# Substitutions in a minibinder against a bacterial DUF1840 domain-containing protein

Target sequence: MLVTFSCDVYPNTTYFGDIAQTLLKMMGKRGNVPGAILAKDVPIALEQLQSALEKQKTQSSVNSDDETDAGQKHWKEKPVPLAHRALPLIELLTAAAKANCNVMWDRN

Starting minibinder, 78 residues: QSIREAFKMMRRHARIYMKILKKYGKEYPELYEDAEDLRKYLRRVLPYLEAGDAYAFRMWMNFLSLMYDFYERVKELQ

The two are predicted to dock like this:
């Protein structure tokens, strides 16, 4: 399943449904599809997403059970980090927050 | 290099990706729906590529990101 995020002021971005649900949960949502965030709540959702992504990166570095970025943990075999994959959604949420518009997502 | 030539290249690659996705969907039944979803996404991109619409470039970059995620799923089954 593909899920597309949209708002009135920025181009759409589409993810696989499992990735989209992970990002939605990081935004403080249940991950139900379809759904929406009202304009007034978009800045909070954006902040929660960025905080959760940063926490994930820090937690990966701080785990001392040899999970340092010194090439032990899924370095070159690991997919693009989730934080990087989330960049288009962060840009969309940022634009929506500035324009005070709703954000929605639905099956593509 | 012109924008028109870039879109022509993307259209050609889109047809190749259609065939690749159909093949992977047959070989890996667990990924059949993902492959068909990506083929459907490509079908939505094609009119923009044919029109030379600048929005097509963003849709194409989004498709490449989805293909990367798809290939990672294929690797997990190999």
């Amino acid at each position: 399943m593909l899920v597309t995020f949209s708002c009135d002021v920025y181009p759409n971005t589409t993810y696989f449904g499992d990735i989209a649900q992970t990002l939605l949960k990081m935004m403080g949502k249940r991950g139900n599809v379809p759904g929406a965030i009202l304009a007034k709540d978009v800045p909070i959702a954006l902040e929660q997403l960025q905080s959760a992504l940063e926490k994930q990166k820090t937690q990966s570095s701080v785990n001392s059970d040899d999970e340092t970025d010194a090439g032990q943990k899924h370095w070159k075999e690991k997919p693009v980090p989730l934080a990087h994959r989330a960049l288009p959604l962060i840009e969309l949420l940022t634009a929506a927050a500035k324009a005070n518009c709703n954000v929605m997502w639905d099956r593509n | 290099q012109s924008i028109r030539e870039a879109f022509k290249m993307m259209r050609r690659h889109a047809r190749i990706y259609m065939k690749i996705l159909k093949k992977y969907g047959k070989e890996y039944p667990e990924l059949y729906e993902d492959a068909e979803d990506l083929r459907k996404y490509l079908r939505r991109v094609l009119p923009y590529l044919e029109a030379g619409d600048a929005y097509a470039f963003r849709m194409w970059m989004n498709f490449l990101s989805l293909m990367y995620d798809f290939y990672e799923r294929v690797k997990e089954l190999q």

The site centered on the target's strand residues Leu2, Thr14, Tyr15 and Phe16, which met binder helices 2 and 3. Binder Leu66 touched all four. Around this patch, the target offered charged side chains at Asp18 and Arg85, and backbone hydrogen bonds at Met1, Asn12 and Val80. Every structure and binding outcome here was predicted from a modeled interface, not measured.

## Candidate 1: Y41L, R44K, F70M and R73A

In the starting binder, Tyr41 lay against target Leu2 and Thr14, and Arg44 hydrogen-bonded to target Asn108. Binder Phe70 and Arg73 touched target Phe16, the arginine also pairing with Asp18. Replacing all four was predicted to impair binding. No reliable pose emerged, and no single substitution could be blamed.

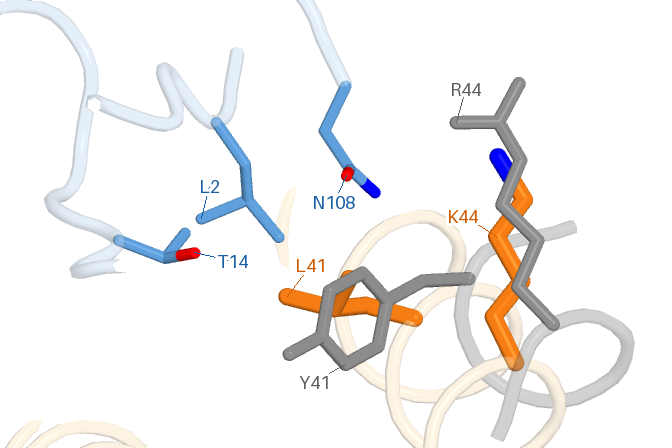
Y41L and R44K, with old side chains gray, new ones orange, and target Leu2, Thr14 and Asn108 blue. In every panel, a dashed line is a polar contact in that particular model; some don't hold up in repeat predictions, and the text doesn't count them.

## Candidate 2: R58H

Arg58, on binder helix 3, rested against target Pro11. With histidine there, the binder was predicted to bind far more tightly. His58 kept that contact and added a hydrogen bond to the target's Asn12 backbone. A compact ring probably suited this loop better than a long, flexible side chain. R58H was carried forward.

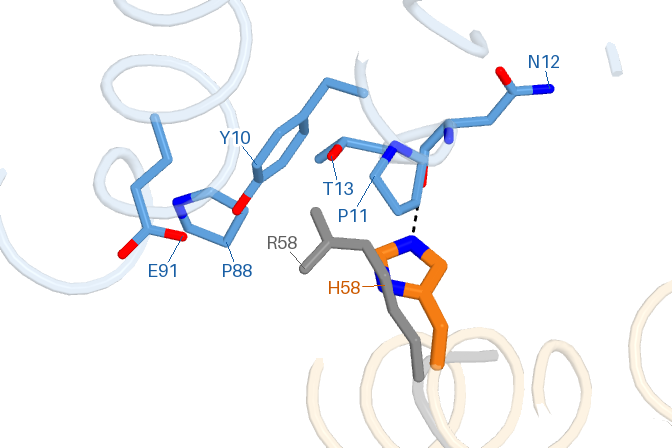
R58H with target Pro11, Asn12 and neighboring residues.

## Candidate 3: D69Y and K75R

Binder Asp69 touched target Phe16 and Ile19 and formed a salt bridge with Arg85, while binder Lys75 paired with target Glu77. The candidate was predicted to bind much more weakly. Arg75 kept its pairing, but Tyr69 traded the bridge for a hydrogen bond to target Asp18. Neighboring residues lost interactions with target Phe16 and Val80, suggesting crowding by the ring.

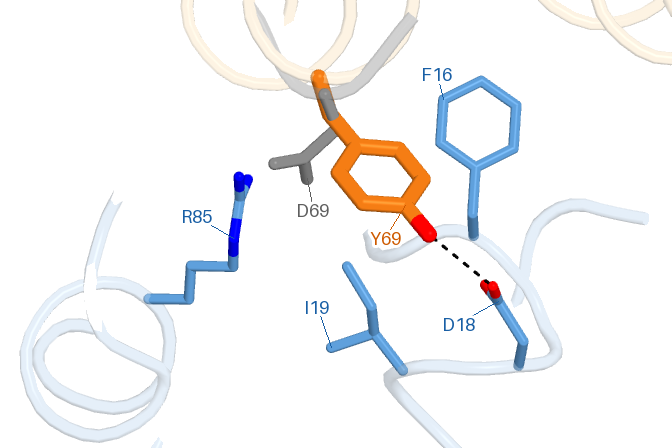
D69Y with target Phe16, Asp18, Ile19 and Arg85.

## Candidate 4: N62T, Y68Q, R73Y and K75N

Binder Asn62 and Tyr68 hydrogen-bonded to the target backbone at Thr14 and Val80, while Arg73 and Lys75 paired with target Asp18 and Glu77. Together, the substitutions were predicted to impair binding. Both backbone bonds and both salt bridges vanished, probably outweighing Tyr73's hydrogen bond to target Asp18.

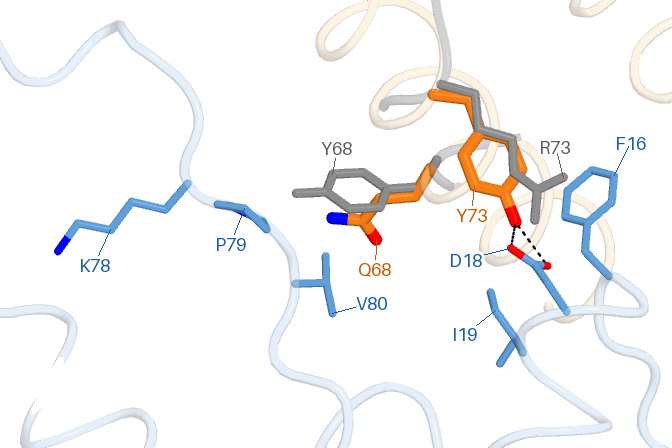
R73Y and Y68Q near target Phe16, Asp18 and Val80.

## Candidate 5: D69V

Valine replaced binder Asp69, the partner of target Arg85. This alone was predicted to impair binding severely. Val69 still touched target Phe16 and Ile19 but had no charge to offer. Binder Glu72 took over the salt bridge, apparently too little compensation in this sequence, where Tyr68 also lost its hydrogen bond to target Val80.

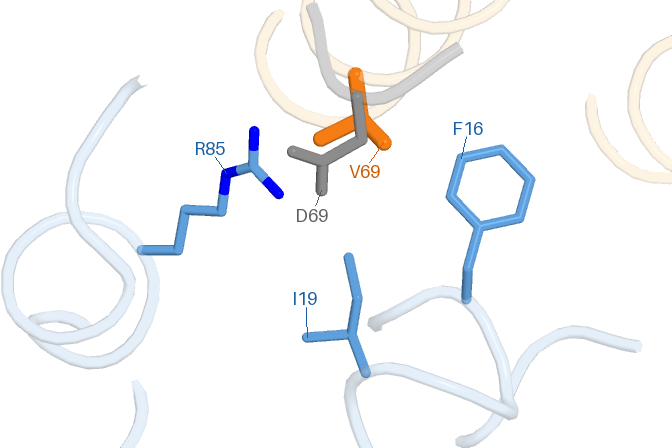
D69V with target Phe16, Ile19 and Arg85.

## Candidate 6: L38D, Y41T, Y55K and R73K

Binder Leu38 and Tyr41 covered target Phe16, Leu2 and Thr14; Tyr55 met target Pro11 and Asn12; and Arg73 paired with target Asp18. The resulting binder was predicted to bind far more weakly. It could not be placed reliably, perhaps because charged and smaller polar groups suited the nonpolar patch poorly.

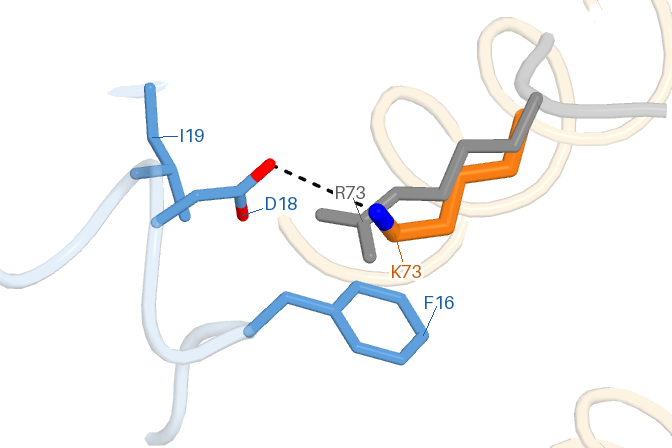
R73K with target Phe16, Asp18 and Ile19.

## Candidate 7: N62H

Binder Asn62 hydrogen-bonded to the backbone of target Thr14. Histidine in its place was predicted to impair binding greatly. The model gave no dependable pose. Backbone hydrogen bonds demand precise geometry, which the larger ring may have been unable to reproduce.

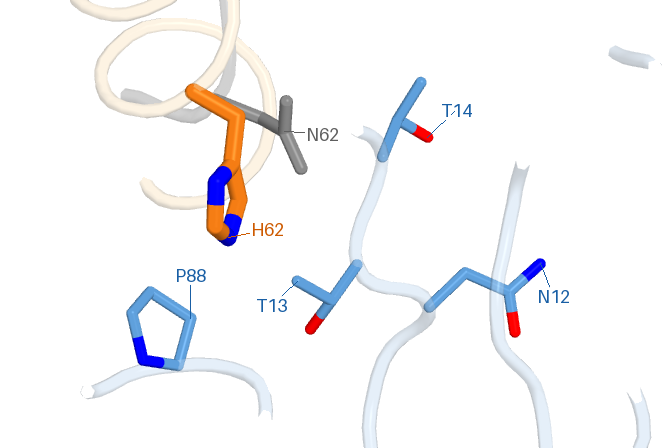
N62H with target Asn12, Thr13, Thr14 and Pro88.

## Candidate 8: D37N and E72D

Binder Asp37 hydrogen-bonded to the target's Met1 backbone, and Glu72 sat near the like-charged target Glu77. This candidate was predicted to bind more weakly. Asp72 gained a salt bridge with target Arg85, but the backbone bonds to target Met1 and Val80 disappeared, possibly costing more than the bridge supplied.

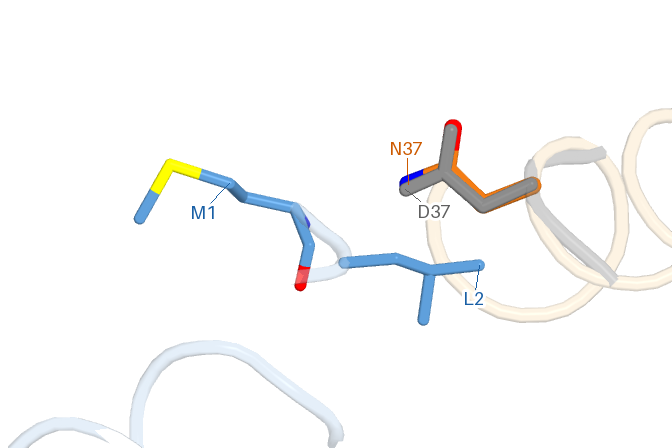
D37N with target Met1 and Leu2.

## Candidate 9: L38F, Y41F, N62L and D69E

Binder Leu38 and Tyr41 lay on the central patch, Asn62 bonded to target Thr14, and Asp69 paired with target Arg85. Changing them together was predicted to impair binding sharply. The pose was uncertain. Leucine's side chain cannot hydrogen-bond, making N62L one plausible contributor.

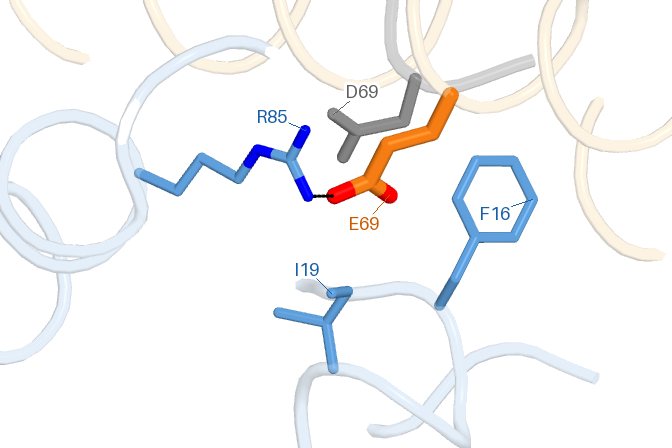
D69E with target Phe16, Ile19 and Arg85.

## Candidate 10: Y55R, S65D, D69V and K75R

Binder Tyr55 met target Pro11 and Asn12, Ser65 had no consistent partner, and Asp69 and Lys75 paired with target Arg85 and Glu77. The combination was predicted to bind more tightly, becoming the best design so far.

Val69 nestled against target Phe16, Ile19 and Arg85, and binder Glu72 bridged to that arginine. The other three new residues made no lasting contacts, leaving the gain largely unexplained. Since D69V alone had fared badly, context mattered: Asp65 may have restored the negative charge lost near target Arg85.

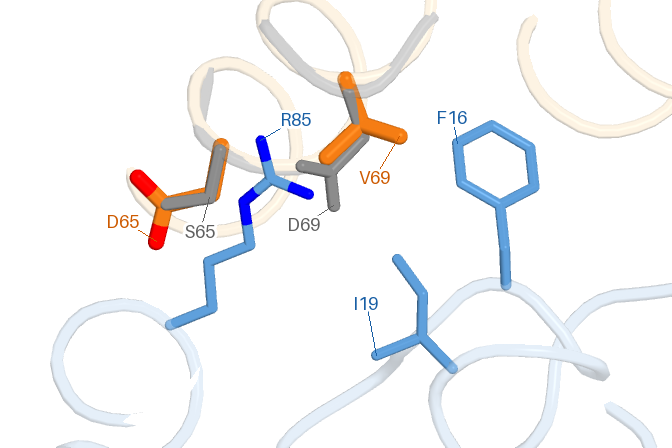
D69V and S65D with target Phe16, Ile19 and Arg85.

## Candidate 11: Y68R and E72K

Binder Tyr68 leaned on target Val80, and Glu72 now paired with target Arg85. With both made positive, the binder was predicted to bind much more weakly. Neither new residue held a contact. Although binder Asp65 picked up the bridge, target Arg85 probably repelled the added charges.

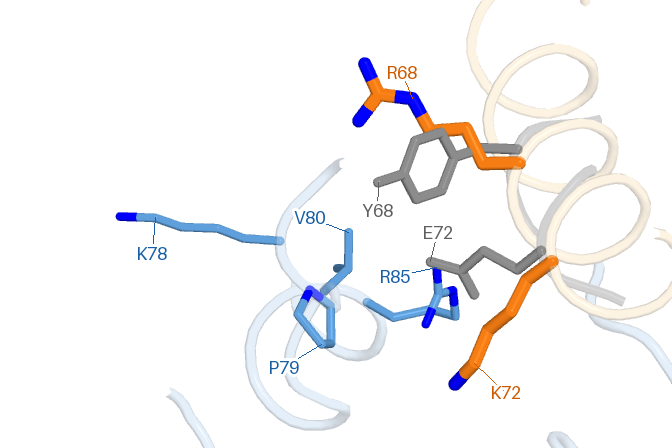
E72K and Y68R near target Val80 and Arg85.

## Candidate 12: R73Q and E76F

Binder Arg73 touched target Phe16 and paired with Asp18, whereas binder Glu76 had no regular partner. These substitutions were predicted to impair binding substantially. Gln73 disengaged, and binder Val69 lost contact with target Ile19 and Arg85. Phe76 reached target Gly71, Gln72 and Lys73, apparently without offsetting those losses.

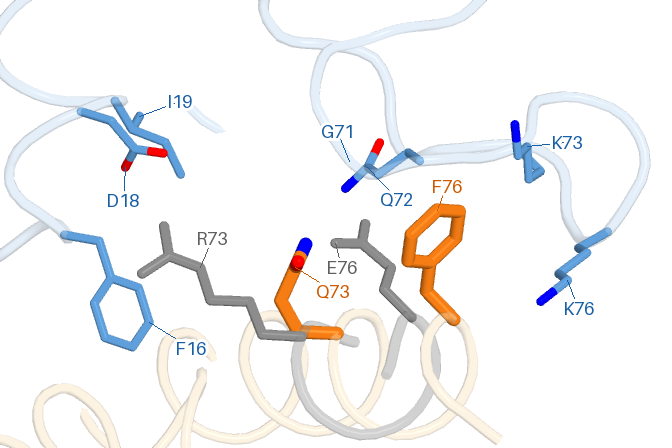
R73Q and E76F near target Phe16, Asp18, Gly71, Gln72 and Lys73.

## Candidate 13: D37G and R44I

Asp37 and Arg44, on binder helix 2, hydrogen-bonded to the target's terminal residues, Met1 and Asn108. The candidate was predicted to bind far more weakly. Gly37 only grazed target Leu2, and Ile44 scarcely reached target Asn108. Losing both bonds probably mattered, and glycine may also have loosened the helix.

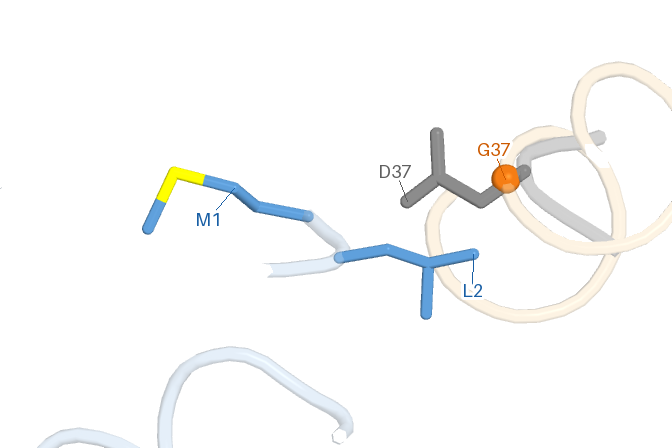
D37G with target Met1 and Leu2.

## Candidate 14: L38E

Binder Leu38 sat against target Phe16. Glutamate there was predicted to impair binding severely. It merely brushed target Leu2 and Phe16, while binder Leu66 lost target Thr14 and binder Arg73 lost target Phe16. A carboxylate, which is costly to remove from water, was likely a poor neighbor for the aromatic ring.

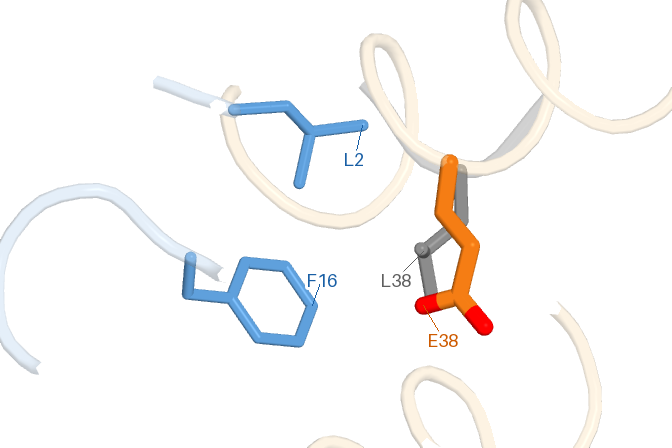
L38E with target Leu2 and Phe16.

## Candidate 15: F70R

Binder Phe70 only skimmed target Phe16 in the best design so far. The arginine variant was predicted to bind much more weakly. Its contact was equally marginal, so the interface contacts did not explain the result. Phenylalanine may have supported the binder's own helix packing.

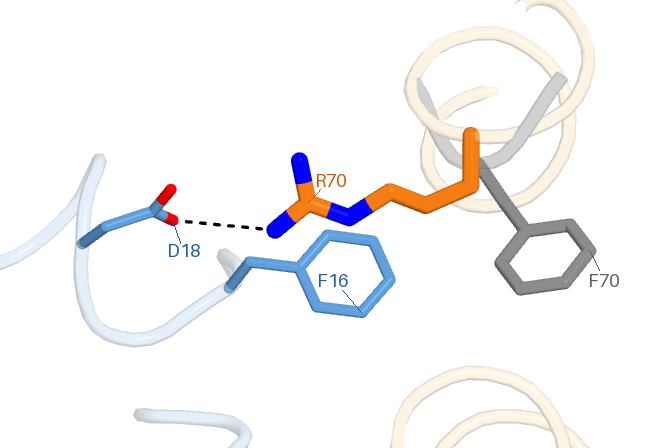
F70R with target Phe16 and Asp18.

## Candidate 16: D37T, N62L, L66P and E72K

Binder Asp37 and Asn62 bonded to the target backbone, Leu66 covered the central patch, and Glu72 paired with target Arg85. The set was predicted to impair binding greatly. No trustworthy pose remained. Proline could have distorted helix 3, compounding the changes to three polar contacts.

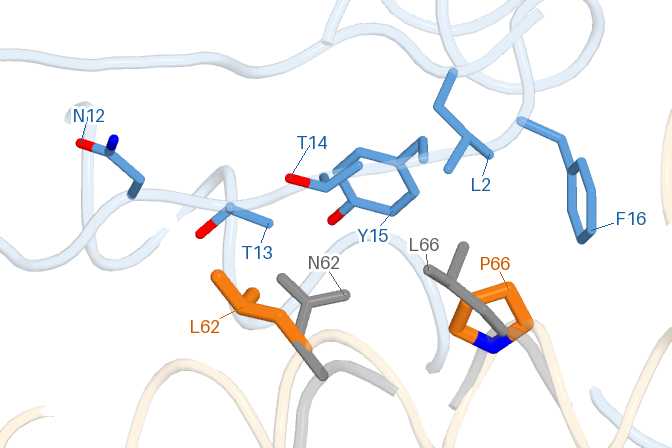
L66P and N62L, laid onto the earlier design's pose, near target Leu2, Thr14, Tyr15 and Phe16.

## Candidate 17: D34E, Y41L, L66A and Y68H

Binder Asp34 touched target Phe16, Tyr41 and Leu66 shared target Leu2 and Thr14, and Tyr68 met target Val80. This version was predicted to bind far more weakly. Its placement was unresolved. Shrinking binder positions 41 and 66 may have left the central patch poorly covered.

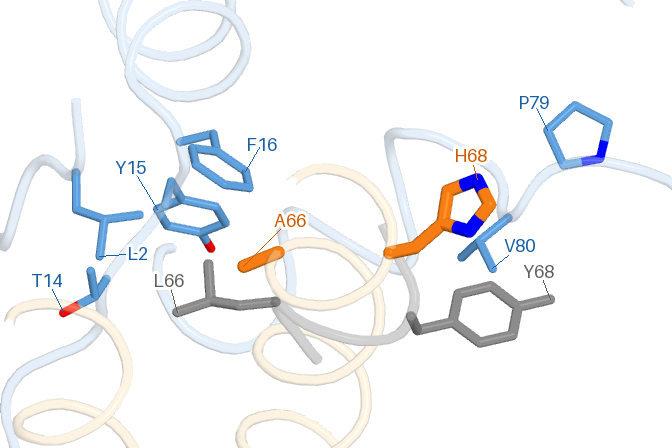
L66A and Y68H near target Leu2, Thr14, Phe16 and Val80.

## Candidate 18: E72Q

Glutamine, similar in shape but neutral, replaced binder Glu72, the partner of target Arg85. The substitution was predicted to impair binding. Gln72 touched target Pro79 and hydrogen-bonded to Arg85, suggesting that a neutral bond was worth less here than a salt bridge.

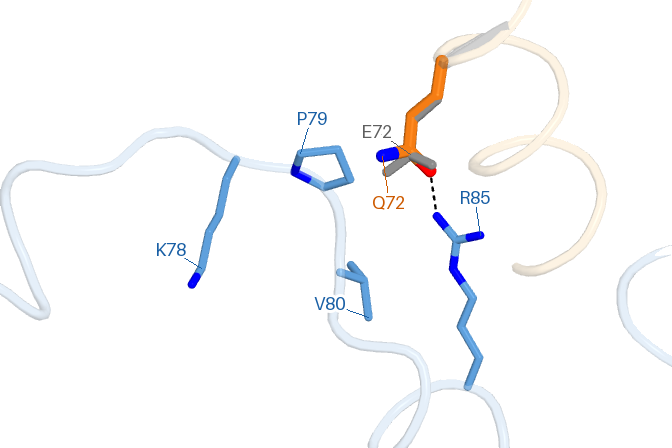
E72Q near target Pro79, Val80 and Arg85.

## Candidate 19: Y41F and Y68D

Binder Tyr41 rested on target Leu2 and Thr14, and Tyr68 on target Val80. The pair of substitutions was predicted to improve binding, and both were kept. Phe41 preserved the packing, Asp68 formed a salt bridge with target Arg85, and binder Glu72 gained a hydrogen bond to the target's Val80 backbone. The added charge pairing was a plausible cause, although neither substitution was tested alone.

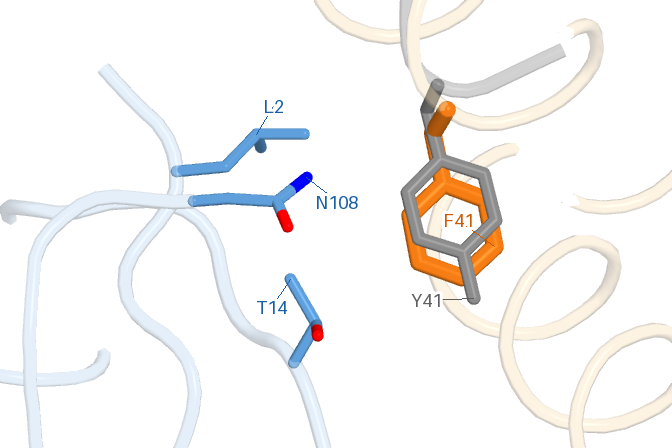
Y41F with target Leu2, Thr14 and Asn108.

## The resulting design

Candidate 19 was the best overall and was predicted to bind far more tightly than the start, with a confidently modeled interface. It carried Y41F, Y55R, R58H, S65D, Y68D, D69V and K75R.

Final sequence: QSIREAFKMMRRHARIYMKILKKYGKEYPELYEDAEDLRKFLRRVLPYLEAGDARAFHMWMNFLDLMDVFYERVRELQ

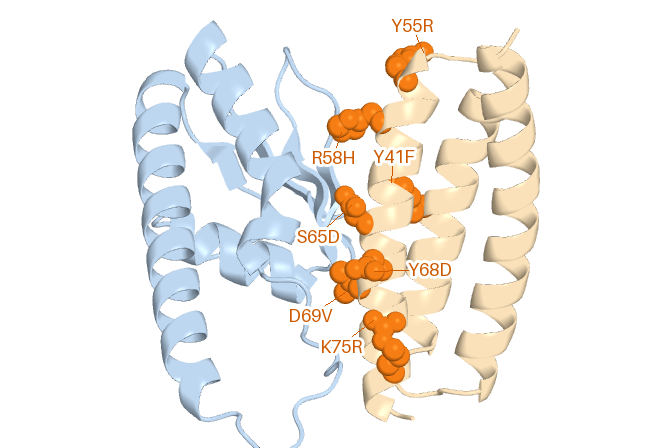
The final complex, with the target pale blue, the binder pale orange, and side chains that differ from the start as orange spheres.

## What this target wants from a binder

The predictions favored a nonpolar center, with binder Leu38, Leu66 and an aromatic ring at position 41 covering the patch around target Leu2, Thr14 and Phe16. Around it, they favored binder His58 against target Pro11, and hydrogen bonds from binder Asp37, Arg44 and Asn62 to target Met1, Asn108 and Thr14, respectively. Several of these positions were changed only in groups, so their individual roles remained less certain.

The models also preferred matched charges: acids at binder positions 68 and 72 for target Arg85, and binder Arg73 for target Asp18. Valine at binder position 69 was favored only alongside other substitutions, including a nearby acid. The predictions argued against charge at binder positions 38 and 70, histidine at 62, and combinations that made 68 and 72 positive, put tyrosine at 69, or replaced Leu66 with alanine or proline.